The starting design is a 66-residue minibinder that lays two helices against a phage XkdN-like protein from Eubacteriales. All structures and effects on binding described here come from computation rather than experiment.

The target sequence is: MKKATFKDLIAKKKQKEESLHKFKEIEVKSIGKSLIFKKPSDEVMLSVMDDIGTTADTRTITTAYKKLIYRTCETLQDGELQKELEIKDPYDTVDAIFDLSEILTIGEELFEFSGIANVGEEIKNS

The starting binder is: SREEKELVGRHLLKAMEYAAQGYDNAMRLLRRTPPGSDRARGLEAYADYTAEMYAVLSNARRNVLS

Predicted structure:
Amino acid sequence: MKKATFKDLIAKKKQKEESLHKFKEIEVKSIGKSLIFKKPSDEVMLSVMDDIGTTADTRTITTAYKKLIYRTCETLQDGELQKELEIKDPYDTVDAIFDLSEILTIGEELFEFSGIANVGEEIKNS
Amino acid sequence: SREEKELVGRHLLKAMEYAAQGYDNAMRLLRRTPPGSDRARGLEAYADYTAEMYAVLSNARRNVLS
């Protein structure tokens, strides 16, 4: 017998909200400092997958990873930063700061941070 | 370059492993969940989501390393 109480629904809502607001600090060796990233939403992850598509090459995949990085880091989205770096297209901010290895490493950490591997934990309820 | 392709391939493999783990977890929970329940439908959707992600990443890795 499975009866959900108001307490159970409230707990589930709080768990979902906590998942949406999680942050991770990632060290960036090239600048000797850390940047703060939001947990990627399912919407962001799906958009990244759409960008990779069916005929992906290294450029397409790298560009998708740049989007993942940009969409999750508010520091990179700062208009004053982009102005100082002379960024025309906001998504190029990542390219201006990070090399390929950094883009791929940070993107991988963000894939893990998205919680995709632990989806059952977020849906699980007794 | 070949080095770039291999680097991208390695990172795609790790992403694939995360998606595969999510699929496995969703399917394990689904087997313990009443069929047709809202929770079962949510788990089915997440299994589909992770399977699709894995397929996209796997295809991309094959293309890059080919």

The binder's first helix runs from target Leu100 and Leu104 past Glu108 and Phe111 to the loop around Ala117. The second returns from target Ile123 across Ile116 and Met49 to Asp57 and Ile61. Each mutant alters the binder and is compared with the incumbent, the best design so far, from which it is made.

The first mutant changes Asn25 to Glu, replacing a hydrogen-bond partner of the target's Ala117 backbone. This binder should bind far less avidly than the incumbent. No reliable pose emerges, perhaps because a carboxylate cannot donate a hydrogen bond as the amide can.

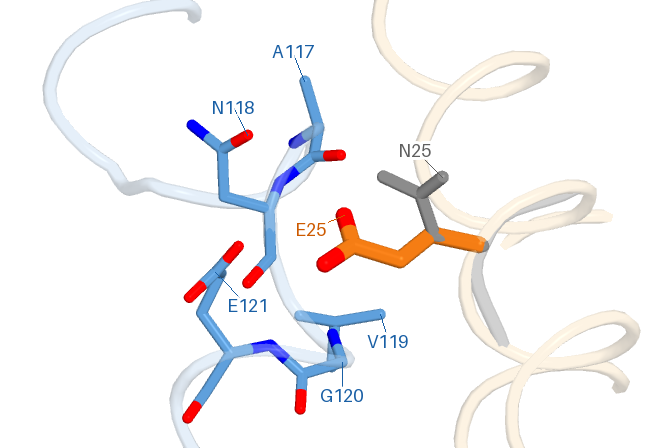
Asn25 to Glu is overlaid on the earlier pose, with the old side chain gray, the new one orange and target residues Ala117 through Glu121 blue. Each close-up shows one of several predicted models, with close polar atoms joined by dashes; the description keeps to bonds found in a majority of the models.

Arg32 to Tyr, Leu57 to Val and Ala60 to Leu come together. Arg32 has no steady partner, Leu57 rests on target Met49 and Phe111, and Ala60 on target Ile61. The predicted interface is much less stable, with no well-defined placement. Shortening one packed side chain while enlarging its neighbor may spoil the second helix's fit.

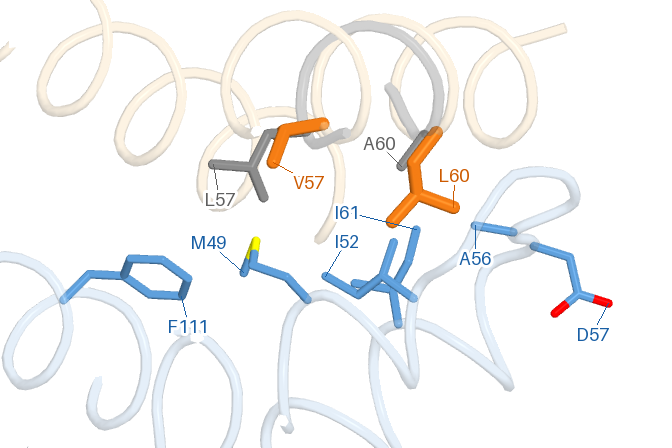
Leu57 to Val and Ala60 to Leu are overlaid on the earlier pose near target Met49, Ile61 and Phe111.

Another mutant combines Leu12 to Lys, Leu43 to Gln and Tyr46 to Leu. The leucines meet target Ile61 and Ile123 respectively, while the tyrosine hydrogen-bonds to target Asp42 and covers Val119 and Ile123. The computed effect is strongly unfavorable. The binder's position becomes uncertain, possibly because polar groups replace hydrophobic contacts on both helices.

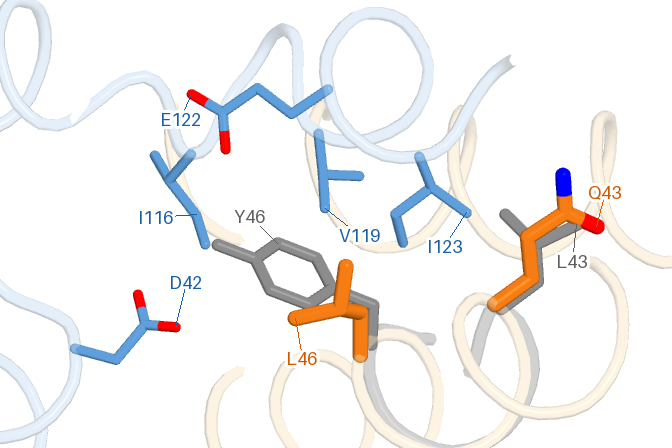
Tyr46 to Leu and Leu43 to Gln are overlaid on the earlier pose near target Asp42, Val119 and Ile123.

Asn63 to Phe replaces a residue hydrogen-bonded to the target's Thr54 backbone. The modelled hold on the target is far weaker, and no convincing pose remains. The ring cannot make that bond and may be too bulky here.

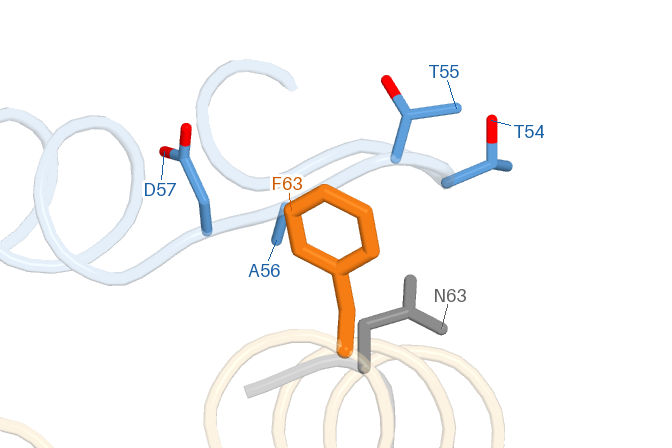
Asn63 to Phe is overlaid on the earlier pose beside target Thr54 through Asp57.

Ala15 to Val, Gln21 to Glu and Val64 to Ile alter residues touching target Phe111, Ala117 and Asp57 respectively. The combination is predicted to favor binding and becomes the incumbent. Val15 adds target Glu108, Glu21 keeps the existing contact, and Ile64 adds target Thr58 and Ile61. Slightly larger aliphatic side chains probably fill spare room, although no single mutation can be credited.

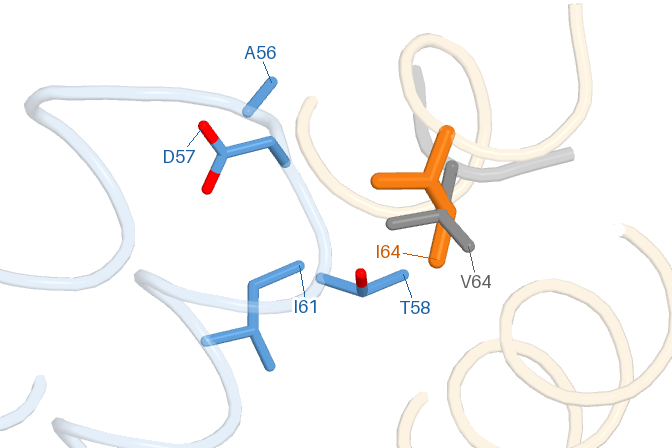
Val64 to Ile appears with target Asp57, Thr58 and Ile61.

Leu12 to Ala, Leu29 to Gln and Arg39 to Leu follow. Leu12 lies against target Ile61 and Tyr65, Leu29 against target Val119, and Arg39 grazes target Ile123. Predicted affinity is far lower than the incumbent's. Leu39 settles onto Ile123, but Ala12 and Gln29 scarcely reach the target, suggesting that the lost leucine packing outweighs the gain.

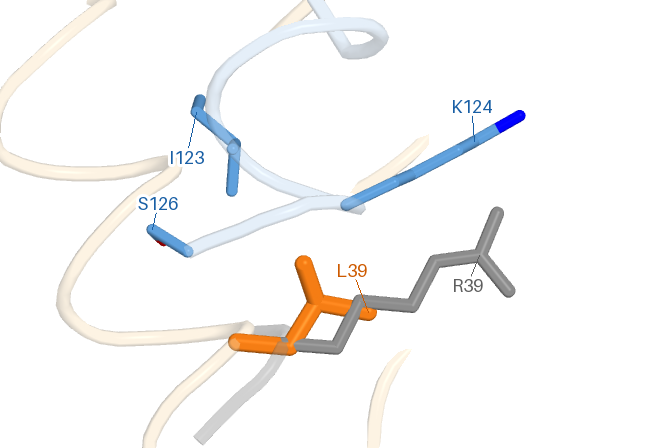
Arg39 to Leu appears with target Ile123, Lys124 and Ser126.

Glu4 to Ile, Leu7 to Ala and Lys14 to His modify the first helix. Glu4 contacts target Leu100, Leu7 target Leu100 and Leu104, and Lys14 target Glu108. This mutant is expected to bind less avidly. Ile4 adds target Thr58 and His14 hydrogen-bonds to Glu108, but Ala7 only brushes Leu104, so reduced cover of the target's leucines may be responsible.

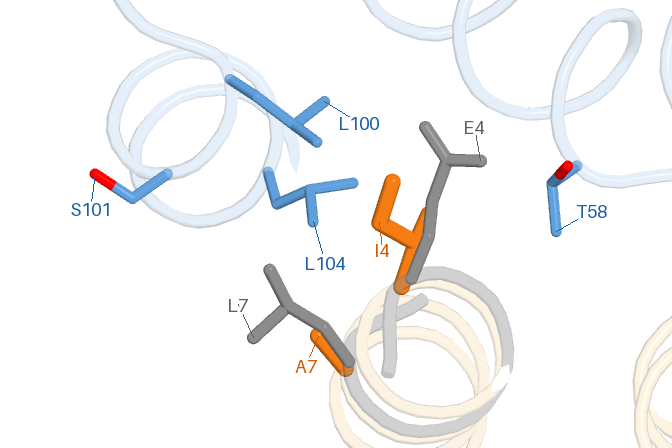
Glu4 to Ile and Leu7 to Ala appear with target Thr58, Leu100 and Leu104.

Ala19 to Met enlarges a residue in light contact with target Ile116. The modelled interface is much less stable. Met19 reaches target Phe111 and Ile116, yet binder Tyr18 leaves Ile116, binder Leu43 leaves target Val119, and binder Tyr46 loses a hydrogen bond to the target's Gly115 backbone. The methionine seems to gain its contacts by displacing others.

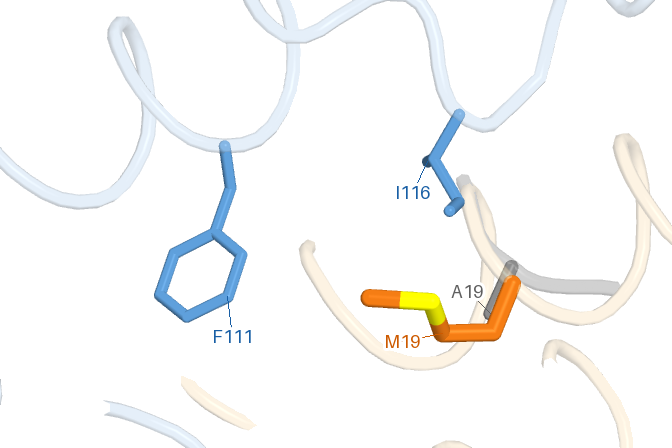
Ala19 to Met appears with target Phe111 and Ile116.

Asn25 to Leu, Arg39 to Lys and Ile64 to Val affect, respectively, the bond to the target's Ala117 backbone, a glancing contact with its Ile123, and packing against its Asp57, Thr58 and Ile61. The computed effect is strongly unfavorable, leaving no dependable pose. Loss of the amide may again contribute, along with valine's shorter reach.

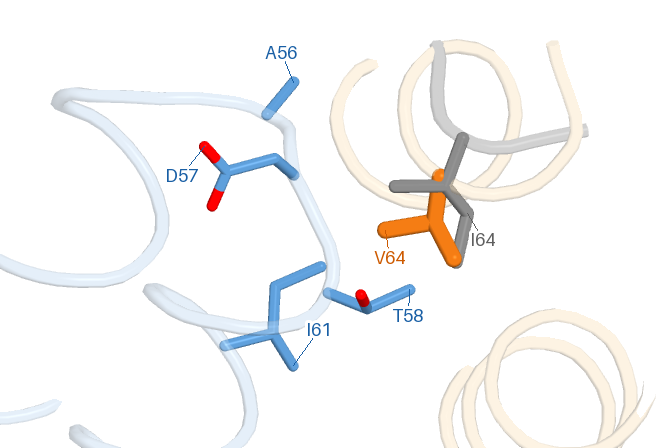
Ile64 to Val is overlaid on the earlier pose near target Asp57, Thr58 and Ile61.

Leu43 to Lys changes a residue seated on target Val119 and Ile123. The predicted hold is weaker. Lys43 merely skims Ile123, and binder Tyr46 loses its contacts with target Asn118. A charged side chain probably suits this hydrophobic patch poorly.

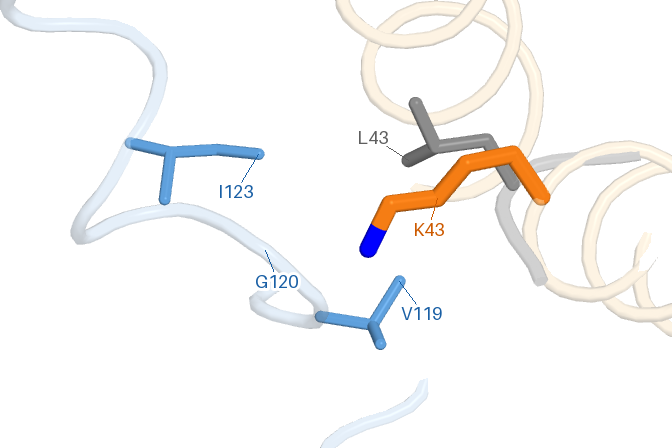
Leu43 to Lys appears with target Val119, Gly120 and Ile123.

Lys5 to Gln, Leu12 to Ile and Ala19 to Gly form the next mutant. Lys5 touches target Thr58, Leu12 target Ile61 and Tyr65, and Ala19, faintly, target Ile116. The set is predicted to be highly unfavorable for binding. Gln5 and Gly19 keep their partners, but Ile12 loses Tyr65. Altered branching may impair packing, and glycine may loosen the helix.

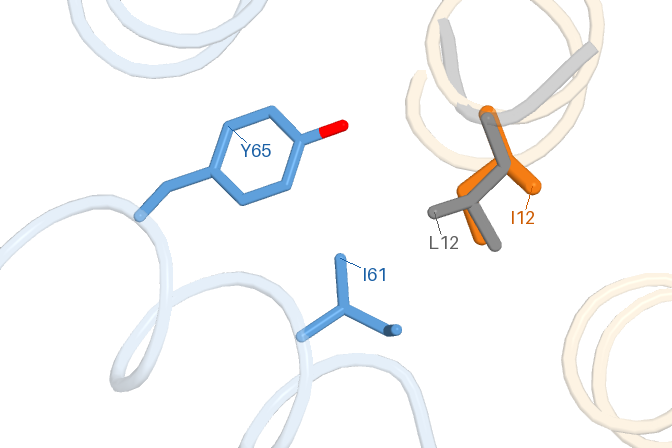
Leu12 to Ile appears with target Ile61 and Tyr65.

Arg39 to Met, Met53 to Gly and Leu57 to Pro fall on the second helix. Arg39 grazes target Ile123, Met53 sits among target Met49, Phe111 and Ile116, and Leu57 meets target Met49 and Ile52. Computed affinity is far lower. Met39 engages Ile123, but Gly53 and Pro57 retain only marginal contacts. The likely cost is lost central packing, compounded by two residues that destabilize helices.

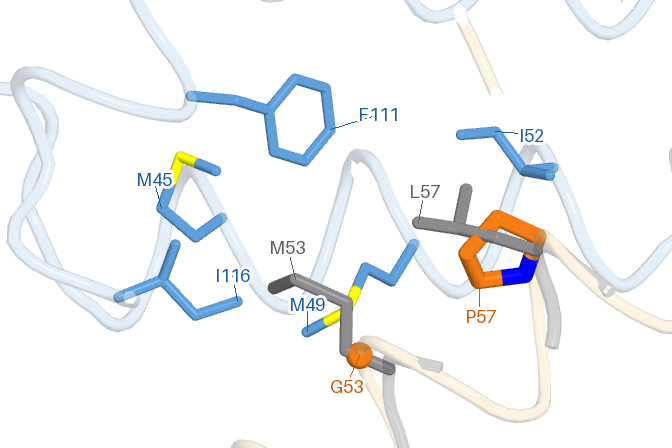
Met53 to Gly and Leu57 to Pro appear with target Met49, Ile52, Phe111 and Ile116.

Lys14 to Asn, Ala60 to Asp and Ile64 to Leu are made together. Lys14 rests on target Glu108, Ala60 lightly touches target Ile52, Ala56 and Ile61, and Ile64 spans target Asp57, Thr58 and Ile61. The binder is expected to bind far less avidly. Asn14 hydrogen-bonds to Glu108, Asp60 presses on Ala56, and Leu64 keeps only Asp57. A charge in nonpolar surroundings and a differently branched side chain could both contribute.

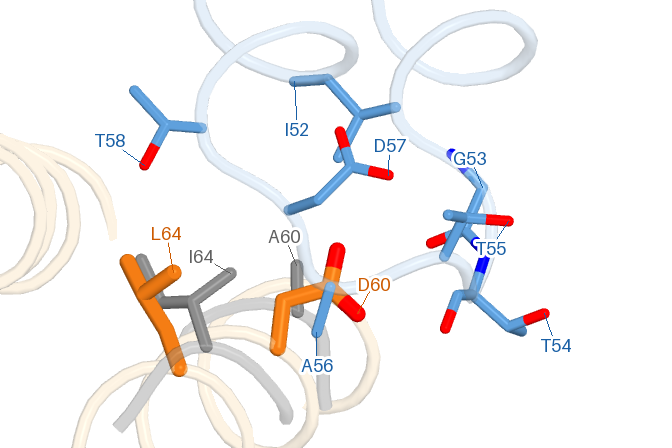
Ile64 to Leu and Ala60 to Asp appear with target Ile52 through Thr58.

Asn25 to Gln lengthens the side chain bonded to the target's Ala117 backbone. The predicted interface is more stable, and this mutant becomes the incumbent. Gln25 instead hydrogen-bonds to the backbone of target Val119 and packs against that residue. Binder Leu29 gains target Lys124, and binder Tyr18 takes over Ala117 from binder Glu21. The extra methylene apparently carries the same neutral amide to a better-placed partner.

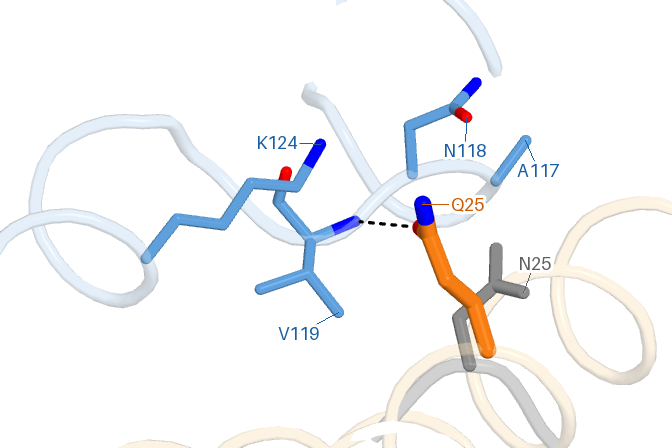
Asn25 to Gln appears with target Ala117, Asn118, Val119 and Lys124.

Tyr18 to Asn, Asn63 to Lys and Ile64 to Val come next. Tyr18 covers target Glu112, Ile116 and Ala117, Asn63 meets target Ala56, and Ile64 target Asp57, Thr58 and Ile61. The computed effect is strongly unfavorable. Lys63 keeps Ala56, but Asn18 offers only a hydrogen bond to Glu112 and Val64 reaches only Asp57, while binder Gln25 loses its backbone bond. Reduced packing at two separate sites is a plausible cause.

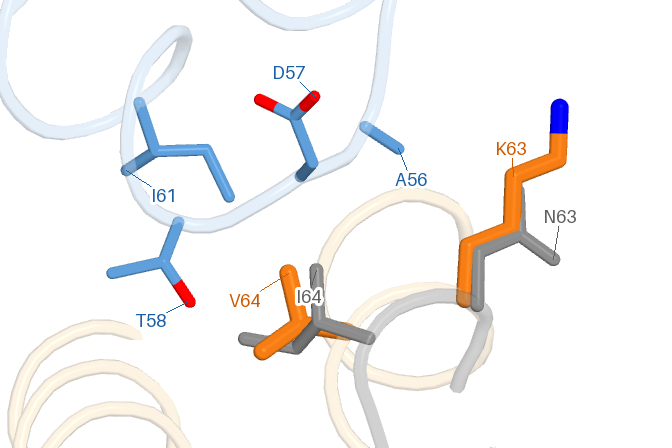
Ile64 to Val and Asn63 to Lys appear with target Ala56, Asp57, Thr58 and Ile61.

Ala19 to Ile, Gly22 to Leu and Gln25 to Arg face the target loop from Ile116 to Val119, which the two small residues skim and Gln25 hydrogen-bonds. The modelled hold is far weaker. Ile19 and Arg25 find no lasting partner, and Leu22 just reaches target Gly115. The added bulk probably keeps the helix away from the loop.

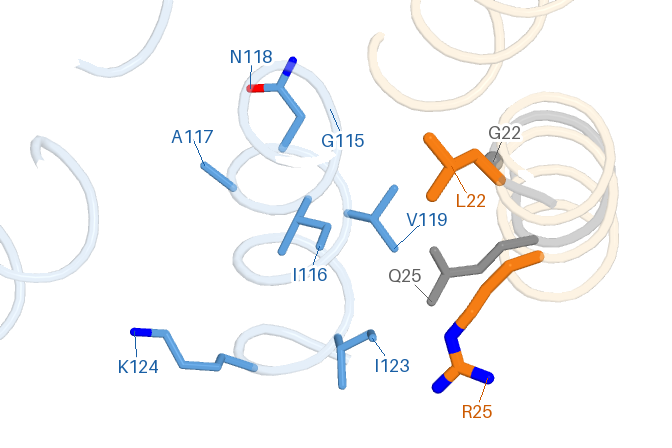
Gln25 to Arg and Gly22 to Leu appear with target Gly115 through Val119.

Ala19 to Arg, Leu29 to Ile and Ile64 to Leu make up another mutant. Ala19 brushes target Ile116, Leu29 contacts target Val119 and Lys124, and Ile64 target Asp57, Thr58 and Ile61. The combination is predicted to be highly unfavorable for binding. Without a trustworthy pose, contacts cannot explain the result, though crowding at position 19 would agree with the methionine mutant.

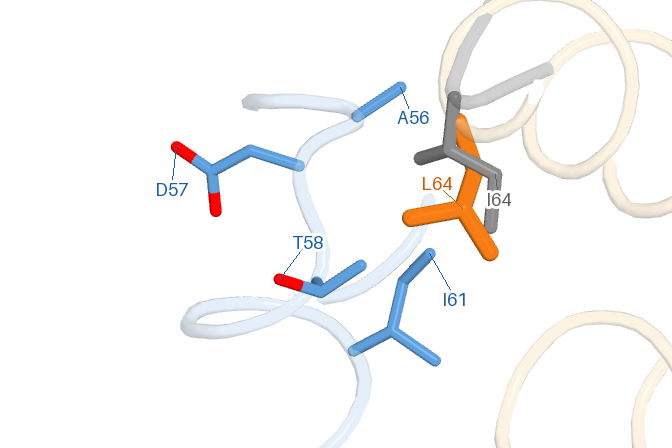
Ile64 to Leu is overlaid on the earlier pose near target Asp57, Thr58 and Ile61.

The best design overall carries Ala15 to Val, Gln21 to Glu, Asn25 to Gln and Val64 to Ile. Its interface is confidently modelled, and it is predicted to bind far better than the starting design.

Its sequence is: SREEKELVGRHLLKVMEYAAEGYDQAMRLLRRTPPGSDRARGLEAYADYTAEMYAVLSNARRNILS

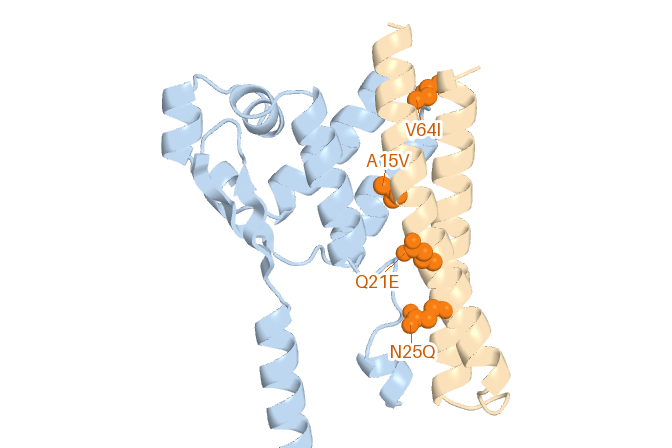
The final complex shows the target in pale blue and the binder in pale orange, with side chains that differ from the start as orange spheres.

The predictions favor a closely fitted hydrophobic face with hydrogen bonds to the target's loop backbone. On the first helix, binder Leu7, Val8, Leu12 and Val15 cover target Leu100, Leu104, Ile61, Tyr65 and Phe111, while binder His11 hydrogen-bonds to target Glu108. On the second, binder Met53, Val56 and Leu57 cover the patch around target Met49, and isoleucine at position 64 reaches target Thr58 and Ile61 where valine and leucine do not. Along the target's Gly115 to Lys124 stretch, the favored binder has tyrosines at 18 and 46, leucines at 29 and 43, small residues at 19 and 22, and a neutral amide at 25, preferably glutamine.

Single mutations argue against charge at binder positions 25 and 43, bulk at 19 and an aromatic ring at 63. Combined mutations suggest, less directly, avoiding shortened hydrophobic side chains, new glycine or proline within the helices, and a large or charged residue at 60. Throughout, the predictions favor added contacts only when the surrounding packing and backbone hydrogen bonds largely survive.